The starting design is a 122-residue nanobody modelled against a SLAP domain-containing protein from Bacillaceae.

Target sequence: MQNLTFESAWSKTISNKDRKQIERAFSDAVFDTVNSIYLSPLWQAINHKNHLLITVLIHNTTQQDLSFHNTKMRYIEGNQIVAEHSFTIPSLVIEPQTSMPWTFIFPVDSMRIRAALKNGKLEIVDSE

Starting nanobody: QVQLVETGGGLVQAGGSLRLSCAASGNISDFFSLGWYRQAPGKQRELVAAIIQGDFTDYADSVQGRFTISRDNAKNAVYLQMNSLTPEDTAVYFCNAGRRFSRSGDIEPDYWGQGTQVTVSS

Here is the predicted structure of the unmutated complex.
């Protein structure tokens, strides 16, 4: 049984409209196999300092806590890597069988090409 | 209603360090943004440092590498470590917090402390 949770600041600050969009994404999610990590896209933006903000619903379908320690992630549009960055987020721990929304903020120097903010996806890069 | 109280300001020689503290009456984990602004005489209030979504830190270009923002959820406090201070850092420093979620990560402070004076002598 997968559960939807919100980090405290998210829970206290998001609009009803944004909350409903996240809840719908949660209810619509389909997993081909269990015991994996899935990222459902929610929205994206560029802030006034040109950081790329990629918001996803993170699905931990595994039996272990998910944390982010030097975790390489890529934002891809149409088979092109737009940005790549390693994230360490000490405050973010996602319990087993839990989905949680989160925004990954890519610094300007992690951008390889100009983002179109269209049909992008975020993925975790397996360590090589 | 959230109250924010700054401490740690004072007079310091150029090249020195200060640590500002901000105690909050509300739970700091509930805010989208936590930050420090400053205002020098005759100038507009400007962002110094912010924490967004609890972990992303953002700094003014003029303080990057010299100042560090941090928080301690157990003590319900926000800090600003200021190193390699110069007279241009002289200002009143204000702690602030914002509750508005923003898809673009823009900072919109809702609550402000009274400010603490930092004076850097040459």
């Amino acid at each position: 049984m997968q559960n939807l949770t919100f980090e405290s600041a998210w829970s206290k600050t998001i609009s009803n409209k944004d909350r409903k969009q996240i809840e719908r994404a949660f209810s619509d999610a389909v997993f081909d196999t269990v015991n994996s990590i899935y990222l459902s896209p929610l929205w994206q933006a560029i802030n006034h300092k040109n950081h790329l903000l990629i918001t996803v619903l993170i699905h931990n379908t595994t039996q272990q806590d998910l944390s982010f320690h030097n975790t390489k992630m890529r934002y891809i549009e149409g088979n092109q890597i737009v940005a790549e960055h390693s994230f360490t987020i000490p405050s973010l721990v996602i319990e087993p069988q839990t989905s949680m929304p989160w925004t990954f903020i890519f610094p300007v120097d992690s951008m390889r090409i100009r983002a179109a903010l269209k049909n992008g996806k975020l993925e975790i890069v397996d360590s090589e | 209603q959230v109250q924010l109280v700054e401490t740690g300001g004072g007079l310091v020689q150029a090249g020195g360090s200060l640590r500002l503290s901000c105690a909050a009456s509300g739970n700091i984990s509930d805010f989208f943004s936590l930050g420090w602004y400053r205002q020098a005489p005759g100038k507009q209030r400007e962002l110094v440092a912010a924490i967004i979504q609890g972990d992303f830190t953002d700094y003014a270009d003029s303080v990057q590498g010299r100042f560090t923002i941090s928080r301690d959820n157990a003590k319900n406090a926000v800090y600003l470590q200021m190193n390699s201070l110069t007279p241009e850092d002289t200002a009143v420093y204000f702690c602030n917090a914002g509750r508005r979620f923003s898809r673009s990560g823009d900072i919109e402070p809702d609550y402000w402390g009274q400010g603490t004076q930092v004076t850097v002598s040459s």

Numbering is sequential along each chain and follows no antibody scheme. All structures and binding changes described here are computed predictions, not measurements.

In the binder's CDR1, D30 hydrogen-bonds to target S8 and rests against K12. In CDR2, Q53 meets target W102 and the T103 backbone, D55 contacts target I89 and S91, and F56 lies against target H51 and I105. Binder D58 forms a salt bridge with target K49, to which the backbone of binder Y59 also bonds. In CDR3, F101 sits among target W10, T13, I14 and W43, while R103 pairs with target D18, hydrogen-bonds to Q21 and leans on W43. Binder D106 bonds to target H48. Every mutation is in the binder, and each variant is built on and compared with the working design, the best so far.

If D to N at position 55 and Y to W at position 59 are introduced, binding is predicted to weaken. N55 still touches target I89 but lacks the hydrogen bond to S91, and binder Q53 loses its bond to the target T103 backbone. W59 keeps the backbone bond to target K49. The lost polar contacts may explain the decline, and the starting design is retained.

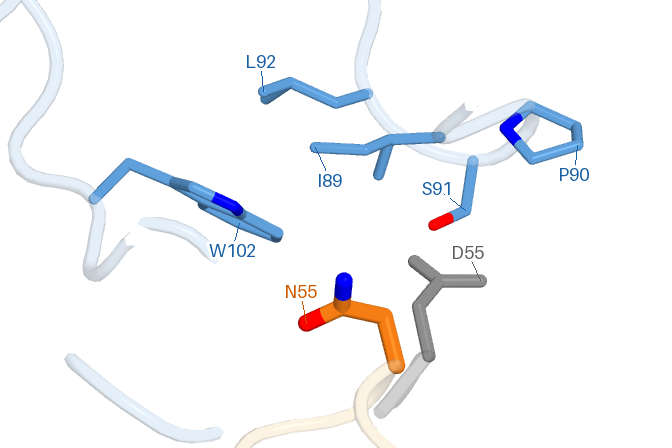
D to N at position 55 near target I89, S91 and W102, with the old side chain gray, the new one orange and target residues blue. Each close-up shows one of several predicted models, with close polar atoms joined by dashes; the text follows the consensus of the predictions, so the two can differ.

Changing Q to N at position 53 and D to R at position 58 makes the predicted hold on the target far looser. No reliable pose emerges. The shorter asparagine may not reach target W102 and T103, and arginine puts a positive charge beside target K49, where aspartate made a salt bridge. Either could contribute.

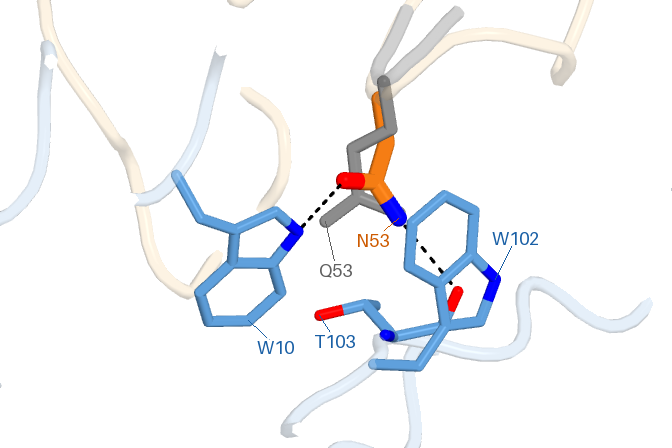
Q to N at position 53, with target W10, W102 and T103.

Mutating R to V at position 99 and R to G at position 103 greatly weakens the modelled interaction. The binder cannot be placed with confidence. R99 only grazed target T13, whereas R103 engaged target D18, Q21 and W43. Glycine has no side chain to replace those contacts, making it the likelier cause.

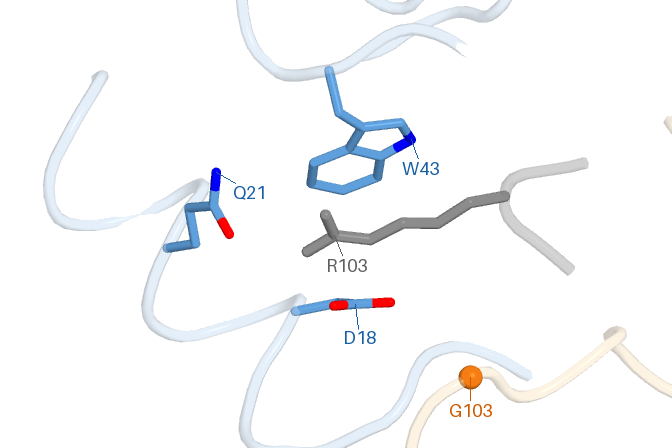
R to G at position 103, overlaid on the earlier pose, with target D18, Q21 and W43.

The variant with F to Y at position 101 and R to I at position 103 is predicted to be strongly destabilizing for binding. Its pose is uncertain. Tyrosine brings a hydroxyl to the largely nonpolar patch around target W10 and I14, and isoleucine cannot pair with target D18. Their effects cannot be separated.

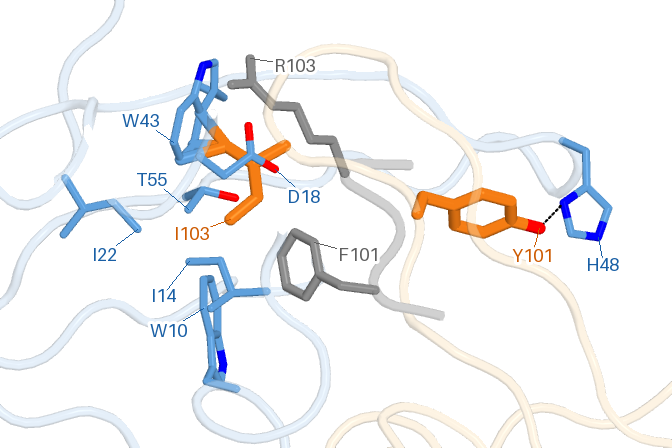
R to I at position 103 and F to Y at position 101, with target W10, I14, D18 and W43.

With R to I at position 99 and S to R at position 104, the prediction is improved binding. I99, like its predecessor, only brushes target T13. S104 skimmed the target strand at A45 to N47, but the longer R104 lies against A45 and hydrogen-bonds to the I46 backbone, a plausible source of the gain. Binder F32 also settles on target T13, while the bonds from binder Q53 to target T103 and binder D106 to target H48 disappear. Both mutations enter the working design.

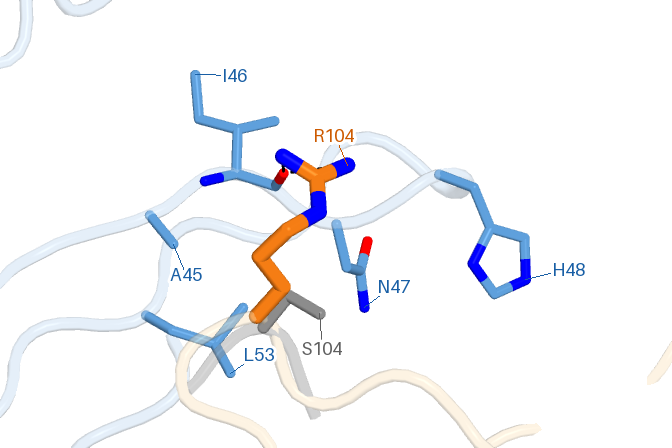
S to R at position 104, with target A45, I46, N47, H48 and L53.

Changing D to A at position 30 and R to V at position 104 greatly loosens the computed hold. No convincing complex forms. Alanine cannot reproduce the hydrogen bond to target S8, nor can the valine side chain bond to the target I46 backbone, so the variant probably gives up polar anchors in separate loops.

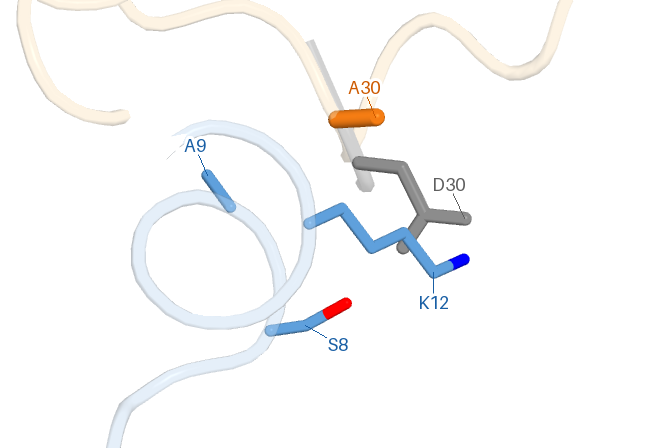
D to A at position 30, with target S8, A9 and K12.

Mutating D to N at position 55 and Y to N at position 59 leaves the predicted interaction about the same. N55 rests on target I89 as D55 does, and in this working design there is no steady bond to target S91 to lose. N59 keeps the bond to target K49, as expected of a contact made through the backbone. Neither mutation is kept.

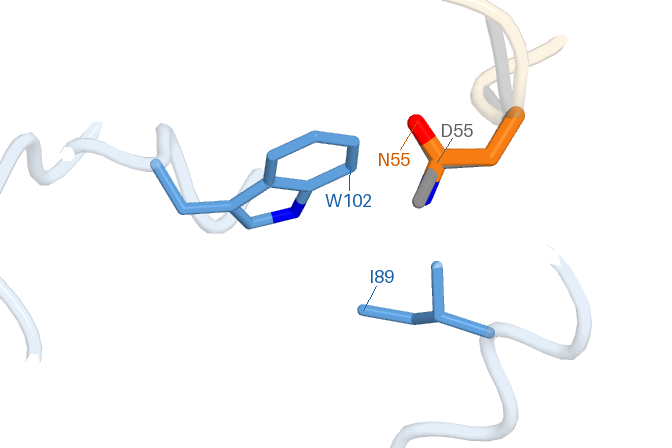
D to N at position 55, with target I89 and W102.

The pairing of R to G at position 103 with D to Y at position 106 is computed to be severely destabilizing for binding. The model finds no dependable pose. D106 was scarcely touching target H48, so suspicion falls mainly on the loss of the arginine's contacts with target D18, Q21 and W43, although the bulky tyrosine may add to it.

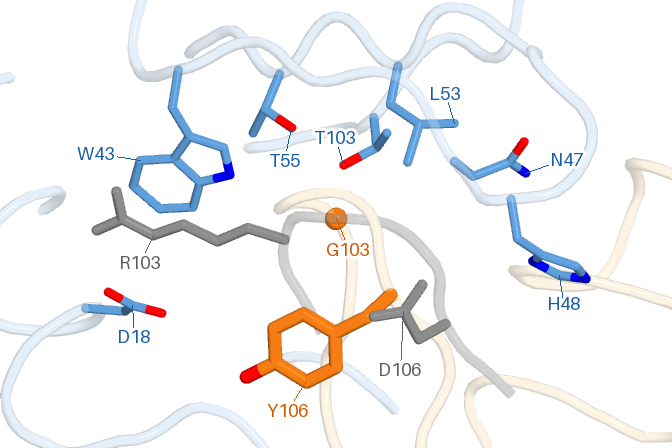
R to G at position 103 and D to Y at position 106, with target D18, W43 and H48.

If T to I at position 57 and R to G at position 103 are introduced, binding is expected to be greatly impaired. Here a pose survives. Neither residue at position 57 steadily contacts the target, while G103 loses target D18 and Q21 and only grazes W43 and its surroundings. Binder F101 slips off target T13 and I14, and binder S29 loses its backbone bond to target A9. New contacts from binder I52 and Q53 do not compensate, suggesting that the arginine helps seat the wider interface.

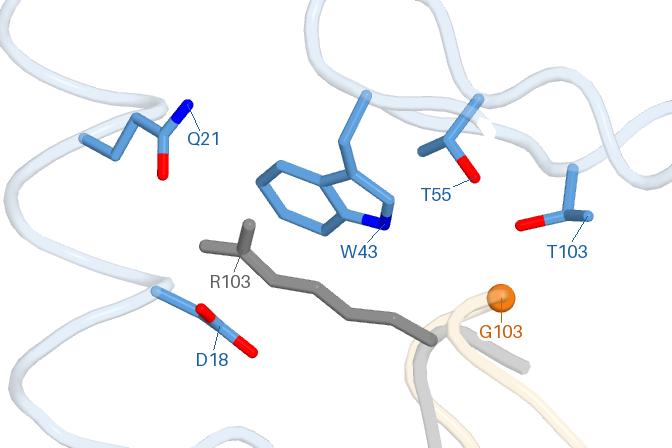
R to G at position 103, with target D18, Q21, W43, T55 and T103.

Changing G to I at position 54 and G to M at position 105 tightens the predicted hold. The glycines offered little or no contact. I54 now fits against target E7, S91 and W102, and M105 covers target L53 and T103. Binder Q53 also packs against target W102 and hydrogen-bonds to W10 and the T103 backbone. Filling these spaces with nonpolar side chains appears to outweigh the packing lost by binder D55, F56 and R104. Both mutations are carried forward.

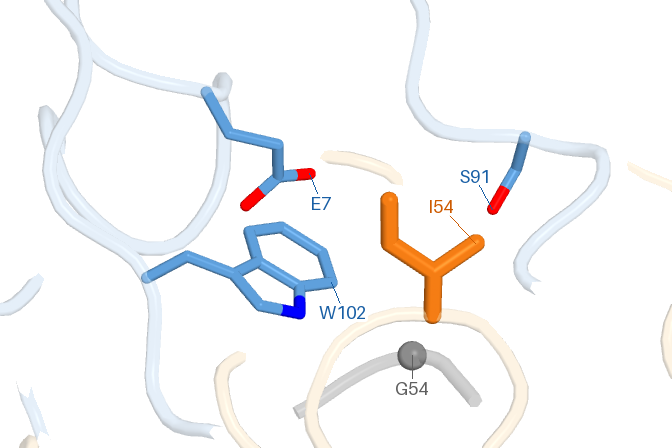
G to I at position 54, with target E7, S91 and W102.

Mutating F to W at position 31 and I to F at position 54 weakens the modelled interaction. W31 remains peripheral, just brushing target A9 and T13. F54 retains target S91 but loses E7 and W102, suggesting that a flat ring fits this space less well than branched isoleucine.

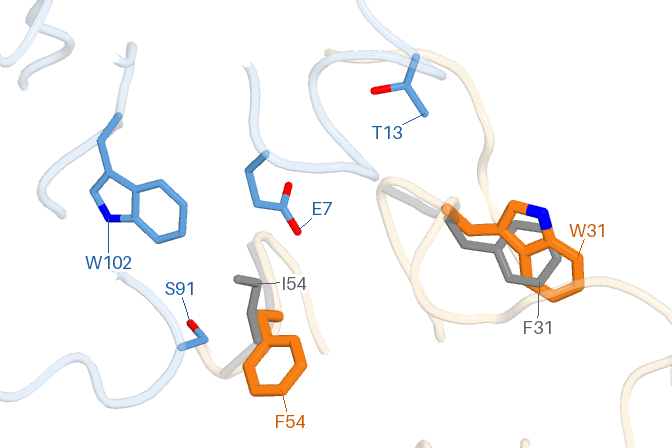
I to F at position 54 and F to W at position 31, with target E7, T13, S91 and W102.

The variant with S to D at position 29 and D to F at position 58 is predicted to be roughly neutral for binding. D29 preserves the backbone bond to target A9. F58 trades the salt bridge with target K49 for packing on H51, and binder D30 gains a salt bridge with target K12. These changes may offset one another, and the working design stays as it is.

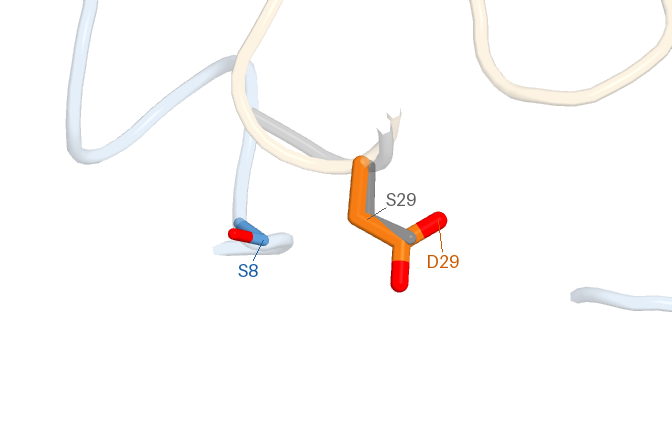
S to D at position 29, with target S8.

With F to N at position 31 and R to K at position 103, the forecast is much poorer binding. No pose is well supported. F31 had only slight contact with target A9, though it could help shape its loop. Lysine keeps the positive charge but lacks arginine's flat, branched guanidinium group, which may be needed to engage target D18, Q21 and W43 together.

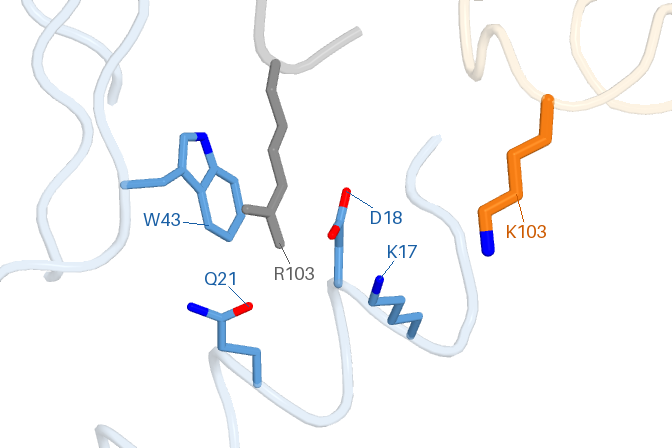
R to K at position 103, overlaid on the earlier pose, with target K17, D18, Q21 and W43.

Changing D to L at position 58 and F to L at position 101 gives a tighter computed hold. L58 abandons the salt bridge with target K49 and only skims H51. L101 keeps the packing on target W10 and T13 and the backbone bond to T13, but releases I14 and W43. Binder R103 gains packing on target D18, and binder D30 pairs with target K12. The smaller leucine may let the nearby arginine settle, although the contacts do not clearly explain the gain. Both mutations join the working design.

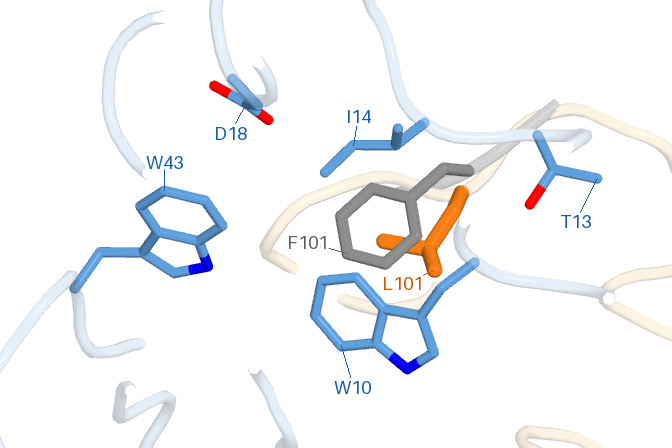
F to L at position 101, with target W10, T13, I14, D18 and W43.

Mutating L to V at position 101 and R to L at position 103 sharply weakens the predicted interaction. The binder's placement becomes unreliable. Valine may be too short to cover target W10 and T13, and leucine offers neither a charge for target D18 nor a hydrogen bond for Q21.

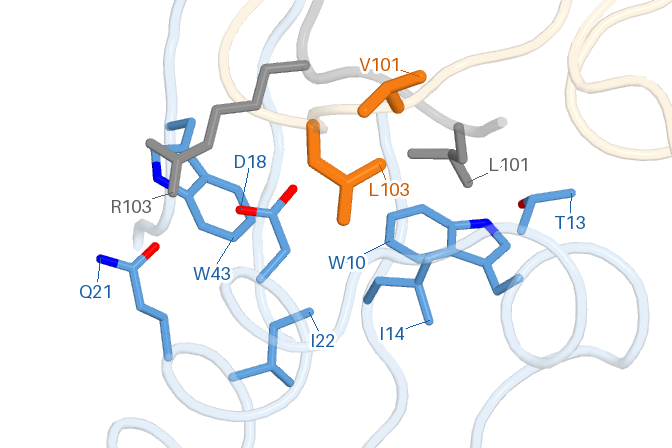
R to L at position 103 and L to V at position 101, with target W10, T13, D18, Q21 and W43.

The combination of F to L at position 32 and Q to M at position 53 is modelled as strongly destabilizing for binding. L32 still rests on target T13. M53 packs against target W10, W102 and T103 but cannot make glutamine's hydrogen bonds to W10 and the T103 backbone. Binder L101 gains target I14, while binder R103 loses its packing on target D18. Packing alone seems insufficient at position 53, though position 32 may share the responsibility.

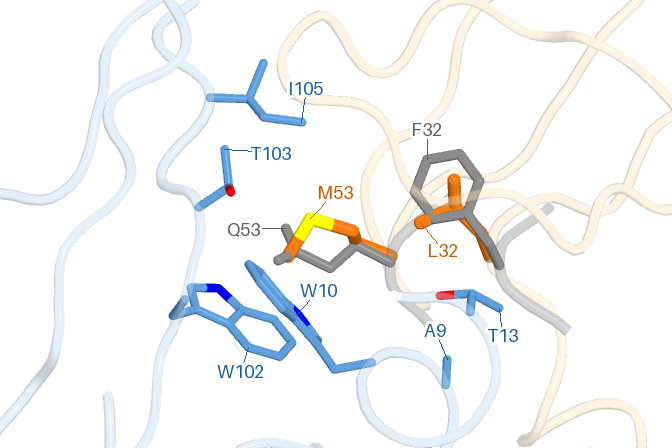
Q to M at position 53 and F to L at position 32, with target W10, T13, W102 and T103.

If L to R at position 101 and M to G at position 105 are introduced, binding is predicted to fall steeply. No trustworthy pose remains. Arginine brings a charge to the nonpolar patch at target W10, and glycine removes the packing on target L53 and T103. Earlier designs docked with G105, which points toward the arginine without isolating it.

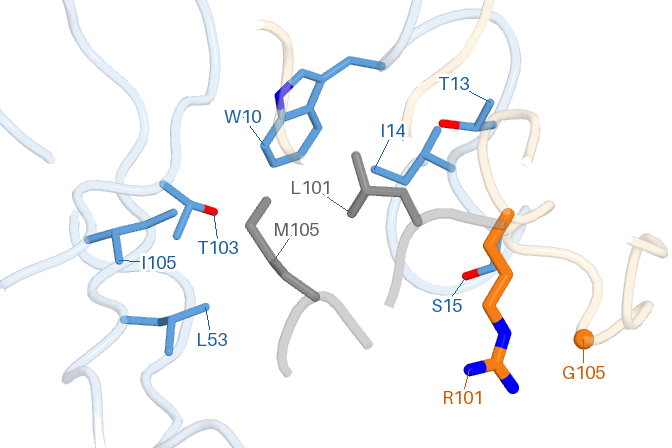
L to R at position 101 and M to G at position 105, overlaid on the earlier pose, with target W10, T13, L53 and T103.

The best design overall carries I54, L58, I99, L101, R104 and M105. It is predicted to bind far better than the start, with a confidently modelled interface. In it, binder D55 bonds to target S91, and framework residue D61 supplies a salt bridge to target K49.

Final nanobody: QVQLVETGGGLVQAGGSLRLSCAASGNISDFFSLGWYRQAPGKQRELVAAIIQIDFTLYADSVQGRFTISRDNAKNAVYLQMNSLTPEDTAVYFCNAGIRLSRRMDIEPDYWGQGTQVTVSS

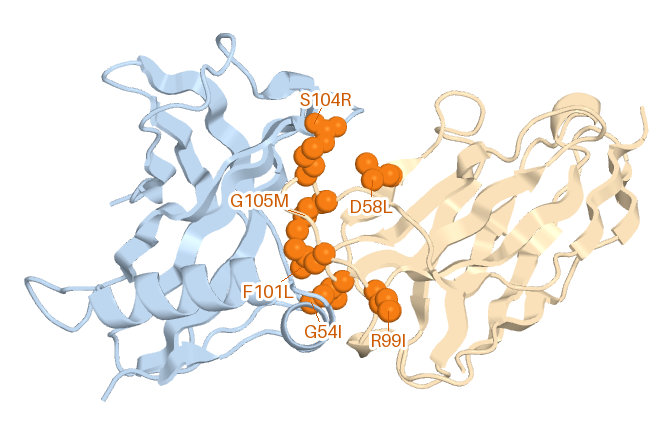
The final complex, with the target pale blue, the binder pale orange and side chains that differ from the start as orange spheres.

Because mutations came in pairs, preferences at single positions remain inferences. The predictions most consistently favor arginine at binder position 103, facing target D18, Q21 and W43; every variant replacing it, even with lysine, fares far worse. They favor a nonpolar residue at position 101 against target W10 and T13, with leucine or phenylalanine serving, and glutamine at position 53 to hydrogen-bond to target W10 and the T103 backbone. Around these, they favor isoleucine at position 54 against target W102, methionine at 105 over target L53 and T103, and arginine at 104 reaching the target I46 backbone. Aspartate at position 30 suits target S8 and K12, and the phenylalanine at 56, never varied, covers target H51 and I105. Positions 29 and 59 bind through their backbones and appear more permissive, and position 58 need not be acidic. The predictions argue against arginine at 58 or 101, tyrosine or valine at 101, phenylalanine at 54, and exchanging the hydrogen-bonding side chains at 30, 53, 103 or 104 for nonpolar ones.